# Sequential Redesign of a Nanobody against a Pentapeptide Repeat-Containing Protein from Fischerella

The target was a pentapeptide repeat-containing protein from Fischerella, possibly a single domain of it.

Target sequence: MDADLIFANFTGADITKADLRGATLNETIWINALVNKCEFGEGIGLSNQQRQYLLLGGVIFSSSKLD

Starting nanobody, with both chains numbered sequentially as shown: QVQLVESGGGLVQAGGSLRLSCAASGNLSNVYAYGWYRQTPGSQRELVATIQNLDKNDAGNTNYVDSVKGRFTISGDNAKNTVYLQMSSLKPEDTAVYYCNLAKVDLVGREPYFYWGQGTQVTVSS

A model of the two together, with the target as the first chain:
Amino acid sequence: MDADLIFANFTGADITKADLRGATLNETIWINALVNKCEFGEGIGLSNQQRQYLLLGGVIFSSSKLD
Amino acid sequence: QVQLVESGGGLVQAGGSLRLSCAASGNLSNVYAYGWYRQTPGSQRELVATIQNLDKNDAGNTNYVDSVKGRFTISGDNAKNTVYLQMSSLKPEDTAVYYCNLAKVDLVGREPYFYWGQGTQVTVSS
């Protein structure tokens, strides 16, 4: 079951090790979010800047390469 | 407003070790995380390792790409605003330009800012 998290605001949230694979993440906010070892899969709806930010925060994507 | 300077690259034989340094200066308020990336000609930059808190090391949330786990260690020295990458058991496929990267939080604009170093070449001969 894939979550619809469009417009979700994770500012300062601690979701360490959460599994968000398949979630829709358009327009999400991640300021100072604790995301270490979260599984995001493809990161559906994230911008390239959001992906880079979340990668540095320890998020696991299907690919570690930058566009 | 932030400057990152990498050093410590060079030529090393397979099985050898190198320690990379990334010294950060400038306005370092609201830093979210540091990372080491690497790039070979004709390819995109690849994440190598990340660290969020320079004075906690393992407790500062470190992460590694699978191909370097057990061989590379990211660490920090908060007093020097410096991030390190200790590379051991080096393989020819680790040959790349290594870049330090830093993300800062923009609390007003909601967008992160990124800063990159100039890169340091690591060449591993067989």
């Amino acid at each position: 079951m894939d979550a619809d998290l469009i417009f979700a605001n994770f500012t300062g949230a601690d979701i360490t090790k959460a599994d968000l694979r398949g979630a829709t993440l358009n327009e999400t906010i991640w300021i100072n979010a604790l995301v270490n070892k979260c599984e995001f899969g493809e990161g559906i709806g994230l911008s390239n800047q959001q992906r880079q930010y979340l990668l540095l925060g320890g998020v696991i994507f299907s690919s570690s390469k930058l566009d | 407003q932030v400057q990152l300077v990498e050093s410590g690259g060079g030529l090393v034989q397979a099985g050898g070790s190198l320690r990379l340094s990334c010294a950060a200066s400038g306005n370092l308020s609201n830093v979210y995380a540091y990372g080491w990336y690497r790039q070979t000609p004709g390819s995109q930059r690849e994440l190598v390792a990340t660290i969020q808190n320079l004075d906690k090391n393992d407790a500062g949330n470190t992460n590694y790409v699978d191909s370097v786990k057990g061989r590379f260690t990211i660490s920090g020295d908060n007093a020097k605003n410096t991030v390190y990458l200790q590379m051991s058991s080096l393989k020819p496929e680790d040959t790349a330009v290594y870049y330090c990267n830093l993300a800062k939080v923009d609390l007003v604009g909601r967008e992160p800012y990124f800063y990159w170093g100039q890169g340091t070449q690591v060449t591993v001969s067989s």

The structures and binding changes described here were all computed by models; none was measured.

## 1. P112F

The first variant replaced a proline in CDR3 of the starting design, the first incumbent. P112 lay against Y53 on the target's helix. The mutation P112F put a large aromatic ring in place of the compact proline.

For the P112F variant, we would expect binding to be weaker than the incumbent's. F112 was not placed reliably, so its contacts are unknown. The added bulk may have been hard to accommodate in this background. The starting design was retained.

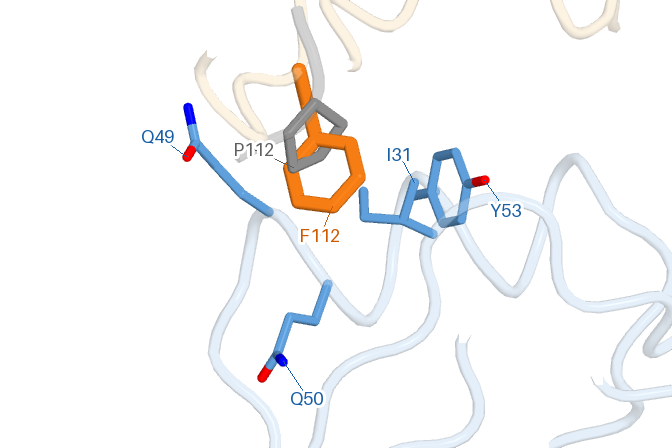
Close-up of P112F, with the old side chain in gray, the new one in orange and target residues I31, Q49, Q50 and Y53 in blue. The close-ups each come from a single predicted structure, whose polar contacts are dashed; some don't hold up in repeat predictions, and the text doesn't count them.

## 2. Y32S

Y32, in CDR1, touched target residues N32, Y53 and G57, and its side chain hydrogen-bonded to the backbone of A33. The mutation Y32S kept a hydroxyl group but removed the aromatic ring.

The predicted outcome of Y32S was a large loss of binding to the target. The model gave no dependable position for S32. Serine is probably too small to cover the surface that the tyrosine ring had covered. The incumbent stayed the same.

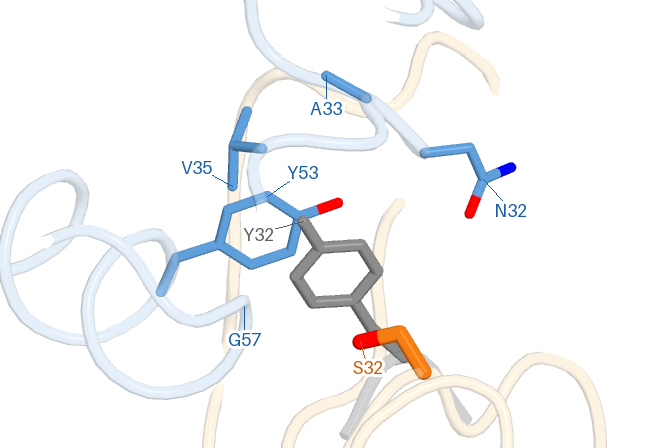
Close-up of Y32S, laid onto the earlier design's pose, with target residues N32, A33, V35, Y53 and G57.

## 3. T50N

T50, in CDR2, rested against L56 of the target. The mutation T50N exchanged this small side chain for a longer one ending in a polar amide.

Once the T50N variant was adopted, the binder was predicted to bind the target much more loosely. The placement of N50 was uncertain, leaving its contacts unresolved. A larger, more polar group is plausibly a poor neighbor for the greasy side chain of L56. The starting design remained the incumbent.

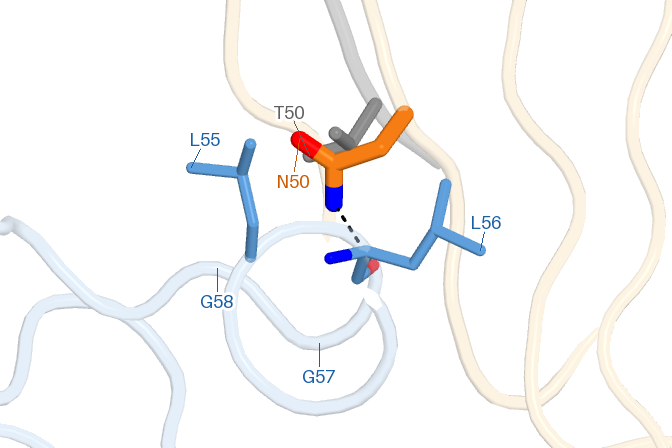
Close-up of T50N, with target residues L55, L56, G57 and G58.

## 4. N101F + P112V

This variant changed two CDR3 positions of the starting design. N101 hydrogen-bonded to Q52 of the target, and P112 touched Y53. The mutation N101F substituted a bulky aromatic ring for a polar side chain, while P112V introduced a branched aliphatic one.

N101F + P112V was likely a severe setback. Neither new residue had a trustworthy pose. The large nonpolar ring may have suited the polar neighborhood of Q52 poorly, but the pairing does not show which mutation did the harm. Neither was kept.

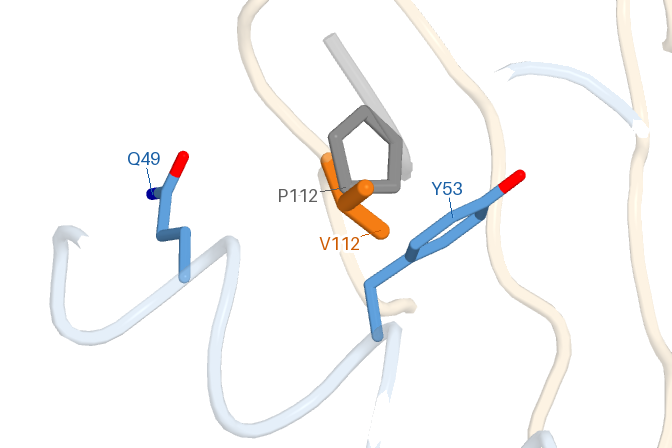
Close-up of P112V, with target residues Q49 and Y53.

## 5. F114L

F114, near the end of CDR3, reached across the target's helix to Q49, Q52, Y53 and L56. The mutation F114L preserved the nonpolar character but gave up the aromatic ring.

If the starting design were edited by F114L, it would be expected to bind the target less strongly. L114 kept only the contact with Q52, and the binder's R110 no longer touched I31. Leucine's smaller, non-aromatic side chain probably covered less of the helix. F114 was retained in the incumbent.

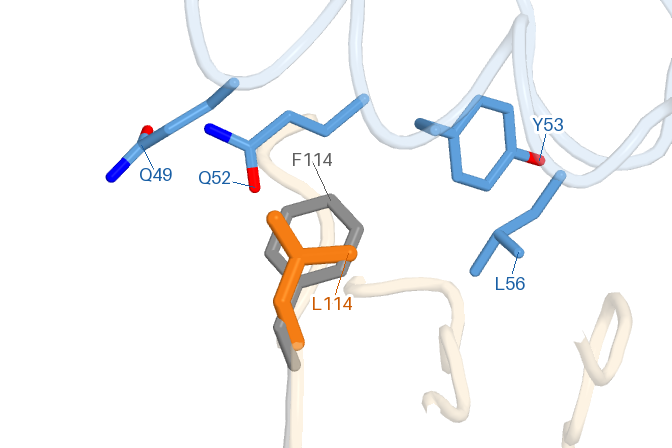
Close-up of F114L, with target residues Q49, Q52, Y53 and L56.

## 6. Y32K + L107F

Y32 again supplied its contacts with N32, Y53 and G57 and its hydrogen bond to the backbone of A33. L107, in CDR3, made only slight contact with the target's I31 and N32. The mutation Y32K introduced a long, positively charged chain; L107F added an aromatic ring.

For the Y32K + L107F variant, we would expect binding to be weaker than the incumbent's. K32 hydrogen-bonded to the target's N32 but lost the other contacts, and F107 held no lasting contact. One polar interaction probably did not make up for the lost ring at position 32, although L107F could have contributed. Both mutations were dropped.

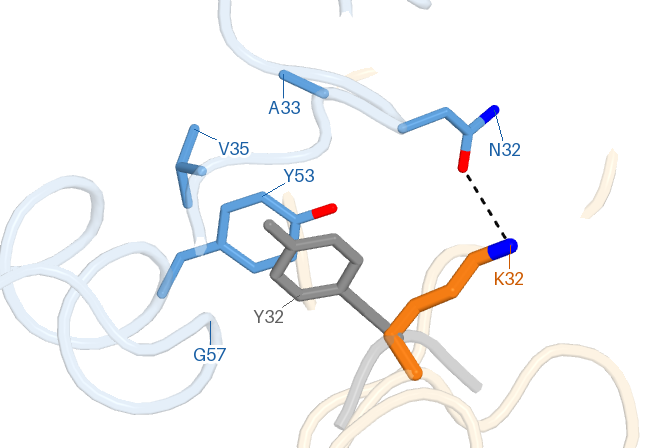
Close-up of Y32K, with target residues N32, A33, V35, Y53 and G57.

## 7. N101D + A103Y

Two CDR3 residues changed here. N101 formed its hydrogen bond with the target's Q52, while A103 came only marginally close to Y53 and L56. The mutation N101D brought in a negative charge, and A103Y a large aromatic side chain.

The predicted outcome of N101D + A103Y was a loss of binding to the target. The model could not place either new side chain securely. The new charge or the added bulk could have been responsible, and this variant cannot separate them. The starting design was still the incumbent.

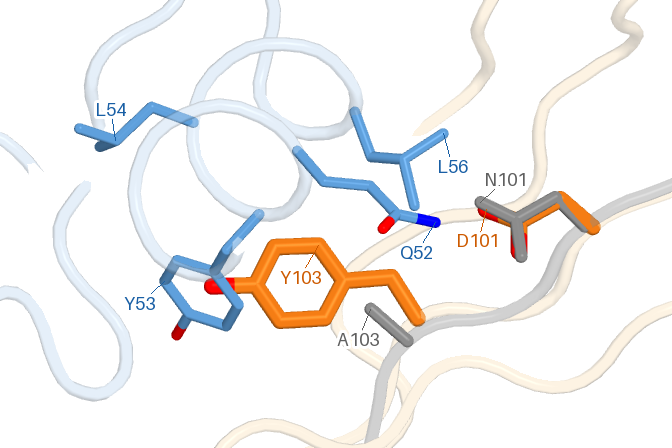
Close-up of N101D and A103Y, laid onto the earlier design's pose, with target residues Q52, Y53, L54 and L56.

## 8. Y34R + P112A

Y34, in CDR1, had only a marginal contact with L56 of the target, whereas P112 in CDR3 sat against Y53. The mutation Y34R introduced a positive charge, and P112A trimmed the proline to a methyl group.

Once the Y34R + P112A variant was adopted, the binder was predicted to bind the target far more loosely. No reliable pose emerged for either residue. A charged group near L56 is one plausible cause, but the loss of proline may also have mattered. Neither mutation was carried forward.

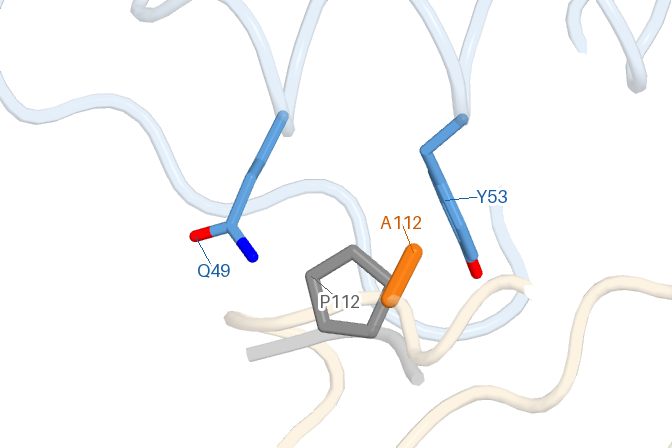
Close-up of P112A, laid onto the earlier design's pose, with target residues Q49 and Y53.

## 9. Y32I + F114I

This variant replaced two aromatic residues of the starting design. Y32 touched N32, Y53 and G57 and hydrogen-bonded to the backbone of A33; F114 covered Q49, Q52, Y53 and L56. Both became isoleucine, which is nonpolar but has no ring.

Y32I + F114I was likely a severe setback. The positions of I32 and I114 remained unclear. Losing two rings at once probably left the target's Y53 poorly covered, though the two effects cannot be divided. The incumbent kept both aromatic residues.

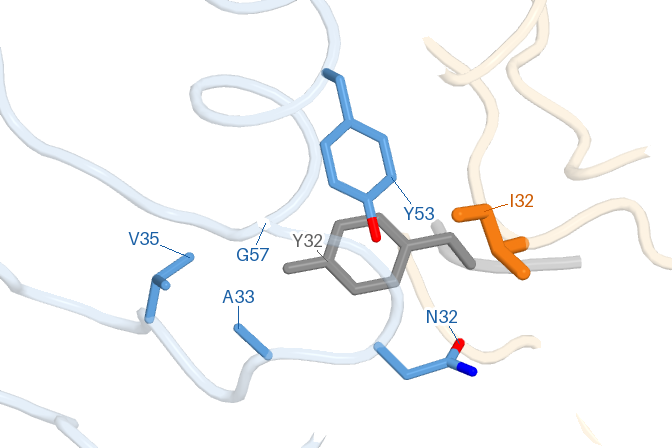
Close-up of Y32I, with target residues N32, A33, V35, Y53 and G57.

## 10. Y32T

Here Y32 was changed alone. Its ring met N32, Y53 and G57 of the target, and its side chain hydrogen-bonded to the backbone of A33. The mutation Y32T left a small side chain carrying a hydroxyl and a methyl group.

If the starting design were edited by Y32T, it would be expected to bind the target much less strongly. T32 had no well-defined position. As a small residue without a ring, threonine probably could not fill the space that tyrosine had occupied. Y32 stayed in place.

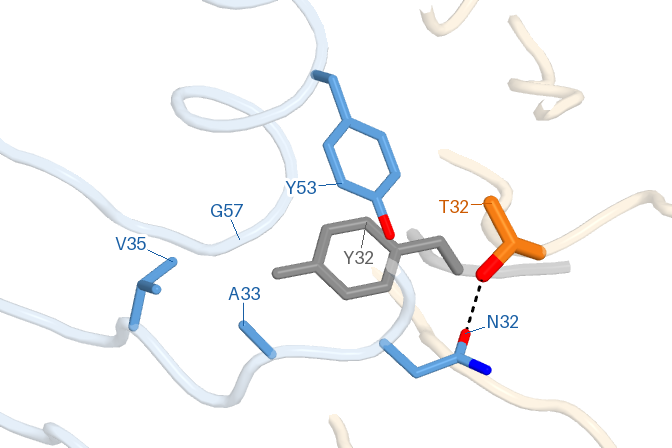
Close-up of Y32T, with target residues N32, A33, V35, Y53 and G57.

## 11. T50Y

At position 50 in CDR2, threonine lay against the target's L56. The mutation T50Y placed a large aromatic side chain there.

For the T50Y variant, we would expect binding to be far weaker than the incumbent's. The modelled position of Y50 was too uncertain to assign contacts. The likely difficulty was size, since tyrosine needs much more room than threonine. The starting design was unchanged.

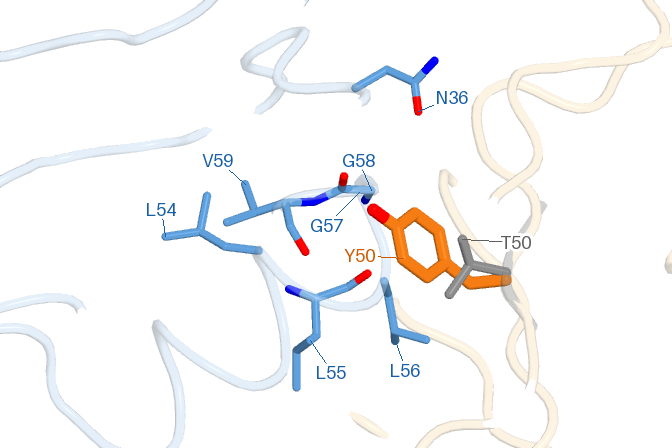
Close-up of T50Y, laid onto the earlier design's pose, with target residues N36, L54, L55, L56, G57, G58 and V59.

## 12. N101Y + R110L

Both mutations fell in CDR3. N101 hydrogen-bonded to Q52 of the target, and R110 lay along I29 and I31. N101Y introduced a bulky aromatic side chain, while R110L removed a positive charge.

The predicted outcome of N101Y + R110L was a large loss of binding to the target. Neither replacement was confidently positioned. Tyrosine's bulk near Q52 may have been unfavorable, but the contribution of R110L is unknown. The starting design remained the incumbent.

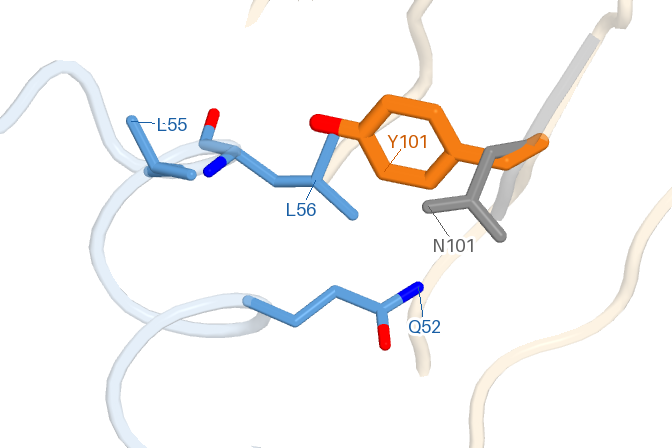
Close-up of N101Y, laid onto the earlier design's pose, with target residues Q52, L55 and L56.

## 13. Y32R + F114S

The two aromatic positions changed together once more. Y32 contacted N32, Y53 and G57 and hydrogen-bonded to the backbone of A33, while F114 contacted Q49, Q52, Y53 and L56. Y32R substituted a long, charged chain, and F114S a small polar one.

Once the Y32R + F114S variant was adopted, the binder was predicted to bind the target far more loosely. The new contacts could not be determined. Removing both rings probably stripped away much of the nonpolar cover, but their separate shares are unresolved. Neither mutation was kept.

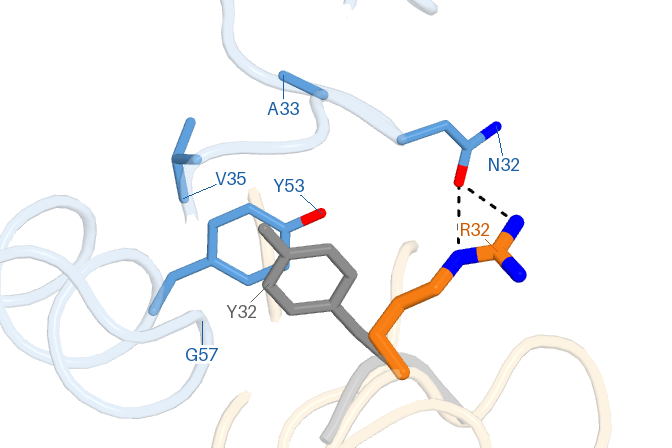
Close-up of Y32R, with target residues N32, A33, V35, Y53 and G57.

## 14. Y34I

Y34 in CDR1 made only slight contact with the target's L56. The mutation Y34I, tested alone on the starting design, exchanged the aromatic ring and its hydroxyl for a smaller aliphatic side chain.

Y34I was likely an improvement. I34 was also only marginally close to L56, and the binder's Y37 now touched L55 instead of L56. These small shifts do not explain the gain. The Y34I variant became the incumbent.

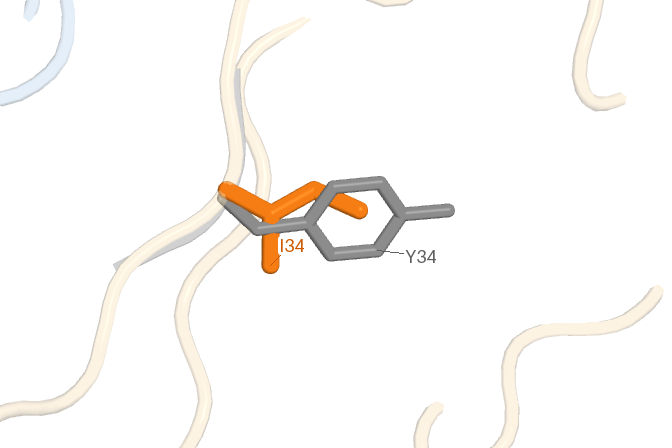
Close-up of Y34I, where no target residue is near enough to be drawn.

## 15. I51F + V105P

Built on the Y34I incumbent, this variant changed one residue in each of two loops. I51, in CDR2, had no persistent contact with the target; V105, in CDR3, lay against I31 and Y53. The mutation I51F enlarged the first side chain, and V105P put a rigid proline at the second position.

If the incumbent were edited by I51F + V105P, it would be expected to bind the target more strongly. F51 still lacked a steady contact, and P105 touched the same two residues as V105. Elsewhere, the binder's L54 gained contacts with N32 and L34, and N63 gained a hydrogen bond to K37. Y37 lost L55, while Q44 lost its contact with K65 and its hydrogen bond to the backbone of L66. The new nonpolar contact between L54 and L34 may have helped, but neither mutation can be credited alone. Both joined Y34I in the incumbent.

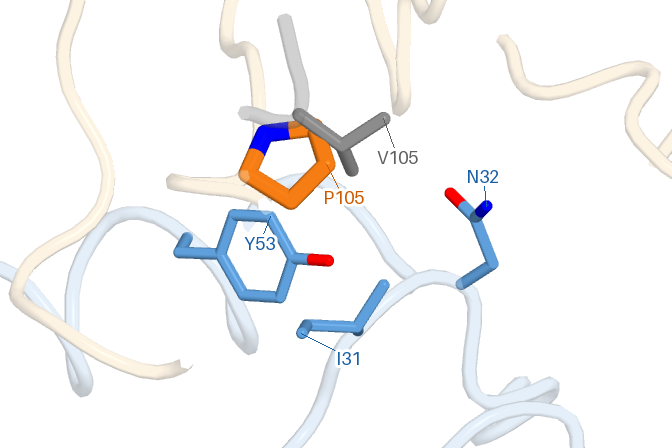
Close-up of V105P, with target residues I31, N32 and Y53.

## 16. Y32F + T50S

In the new incumbent, Y32 still contacted N32, Y53 and G57 and hydrogen-bonded to the backbone of A33, and T50 still met L56. Y32F removed only the tyrosine's hydroxyl, and T50S only the threonine's methyl group.

For the Y32F + T50S variant, we would expect binding to be on par with the incumbent's. F32 contacted A33, V35, Y53, L54 and G57. S50 kept L56 and added a side-chain hydrogen bond to its backbone. The binder's Q52 gained hydrogen bonds to the backbones of A33 and V35 and a contact with L34. Against this, N63 lost its hydrogen bond to K37, N101 lost the one to the target's Q52, and F114 lost L56. The gains and losses may have offset one another. Neither mutation was adopted.

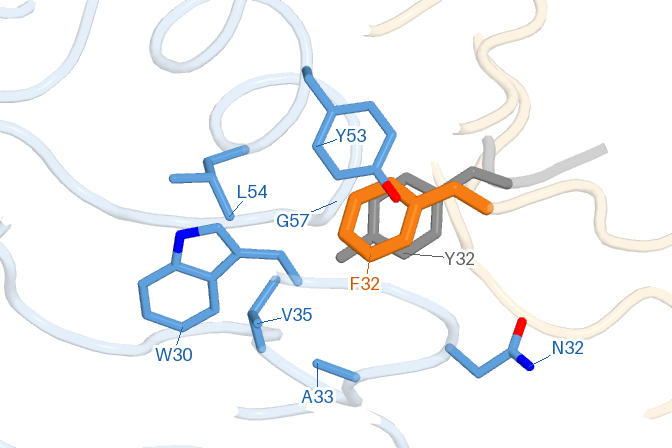
Close-up of Y32F, with target residues W30, N32, A33, V35, Y53, L54 and G57.

## 17. Y32F + P112F

This variant returned to the incumbent carrying Y34I, I51F and V105P. Y32 had the same contacts as before, while P112 now touched Q49, Q50 and Y53. The mutations were Y32F in CDR1 and P112F in CDR3.

The predicted outcome of Y32F + P112F was a gain in binding to the target. F32 contacted A33, V35, Y53, L54 and G57, and F112 met the same three residues as P112. T50 also reached G58, and the binder's Q52 gained a hydrogen bond to the backbone of A33 and a contact with L34. The hydrogen bonds from N63 to N36 and K37, and from N101 to the target's Q52, were lost. Broader nonpolar contact around F32 may have outweighed them, though the share due to P112F is not isolated. Both mutations entered the incumbent.

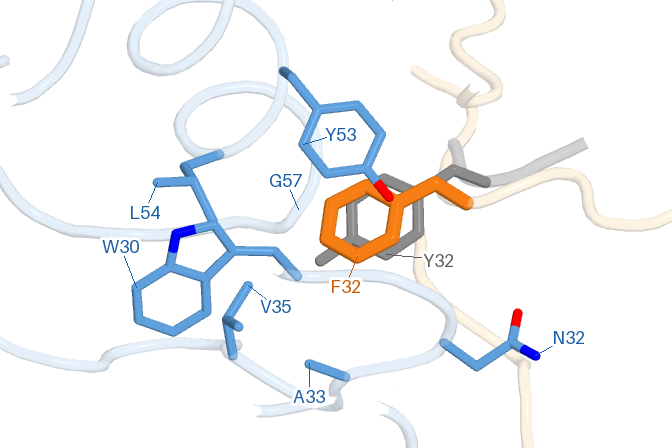
Close-up of Y32F, with target residues W30, N32, A33, V35, Y53, L54 and G57.

## 18. T50A + D106L

In the updated incumbent, T50 touched L56 and G58, while D106 in CDR3 came only slightly close to I31. T50A removed the threonine's hydroxyl and one methyl group; D106L exchanged a negative charge for a nonpolar side chain.

Once the T50A + D106L variant was adopted, the binder was predicted to bind the target far more loosely. A50 kept L56 but lost G58, and L106 had no stable contact. The binder's Q52 gained G57, but its L54 lost N32 and L34, and N63 lost K37. Reduced contact across CDR2 probably contributed, although the two mutations cannot be separated. The incumbent was unchanged.

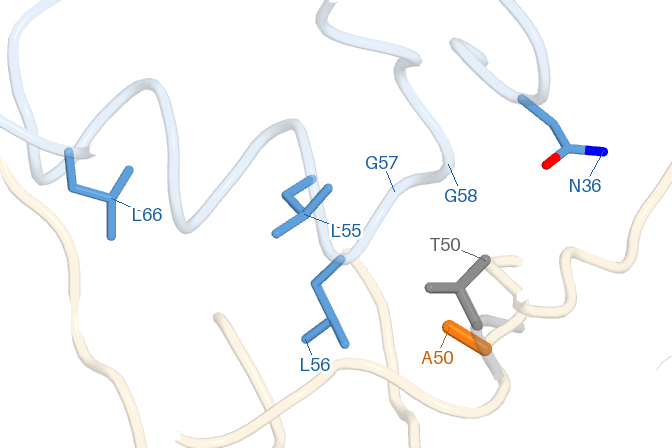
Close-up of T50A, with target residues N36, L55, L56, G57, G58 and L66.

## 19. F32Y

The last variant tested position 32 alone in the incumbent. F32 contacted A33, V35, Y53, L54 and G57. The mutation F32Y restored the hydroxyl group while leaving the other accepted mutations in place.

F32Y was likely a setback. Y32 touched N32, A33, Y53 and G57 and regained its hydrogen bond to the backbone of A33, and N63 regained one to N36. However, contacts with V35 and L54 disappeared, T50 lost G58, and the binder's Q52 lost L34 and its hydrogen bond to the backbone of A33. The restored polar contacts probably did not repay these losses. F32 was retained.

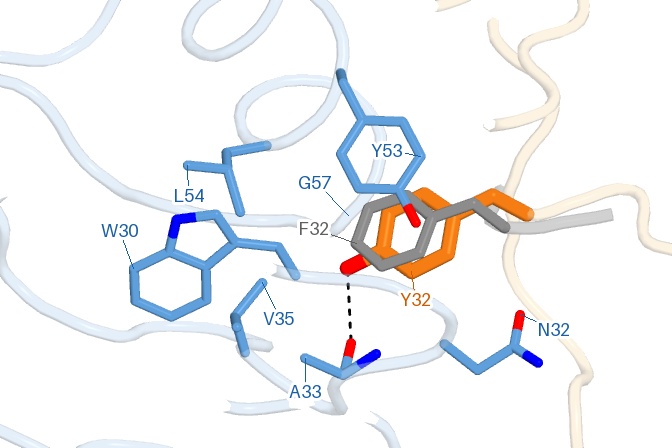
Close-up of F32Y, with target residues W30, N32, A33, V35, Y53, L54 and G57.

## The final design

The best design carried Y32F, Y34I, I51F, V105P and P112F, and its predicted binding was far stronger than that of the starting nanobody.

Final nanobody: QVQLVESGGGLVQAGGSLRLSCAASGNLSNVFAIGWYRQTPGSQRELVATFQNLDKNDAGNTNYVDSVKGRFTISGDNAKNTVYLQMSSLKPEDTAVYYCNLAKPDLVGREFYFYWGQGTQVTVSS

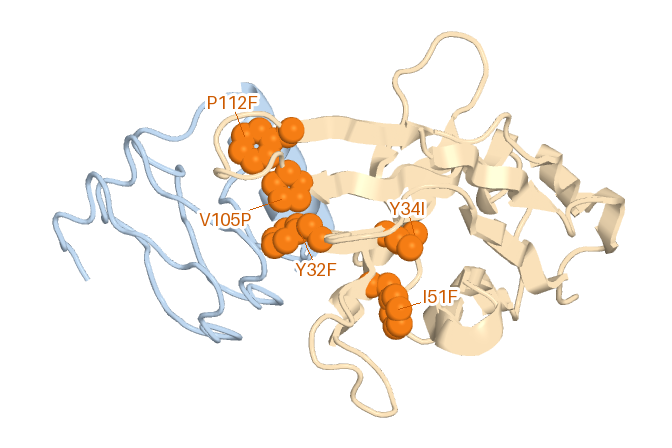
The whole final complex, with the target in pale blue, the binder in pale orange and the side chains that differ from the start as orange spheres.

## What this target wants from a binder

The predictions favor an aromatic residue at position 32, where the ring meets Y53 and the neighboring loop. Phenylalanine was preferred to tyrosine in the final background, and every non-aromatic replacement accompanied a loss, though some came with a second mutation. Position 114 also favored phenylalanine: leucine alone weakened predicted binding, and isoleucine and serine did no better in paired variants.

Position 50 favored a small side chain against L56. Asparagine and tyrosine were strongly unfavorable; serine appeared in a neutral pair, and alanine's effect remains uncertain because D106L accompanied it. Nearby, the binder's L54 offered nonpolar contact to the N32–L34 loop, while its Q52 supplied hydrogen bonds to the backbones of A33 and V35. Both are worth preserving.

Position 112 depended on its surroundings. Phenylalanine was unfavorable alone in the starting design but acceptable alongside Y32F in the later one, where it lay against Q49, Q50 and Y53. Proline at 105 kept contact with I31 and Y53, but its benefit cannot be separated from that of I51F. Isoleucine at 34 was favored without a clear contact-based explanation.

The predictions advise against small or charged replacements at 32, loss of the ring at 114, and bulk at 50. Changes at N101 accompanied losses in every variant that included one, always with a second mutation. Yet its hydrogen bond to the target's Q52 was absent from the best design, so that bond alone does not appear essential.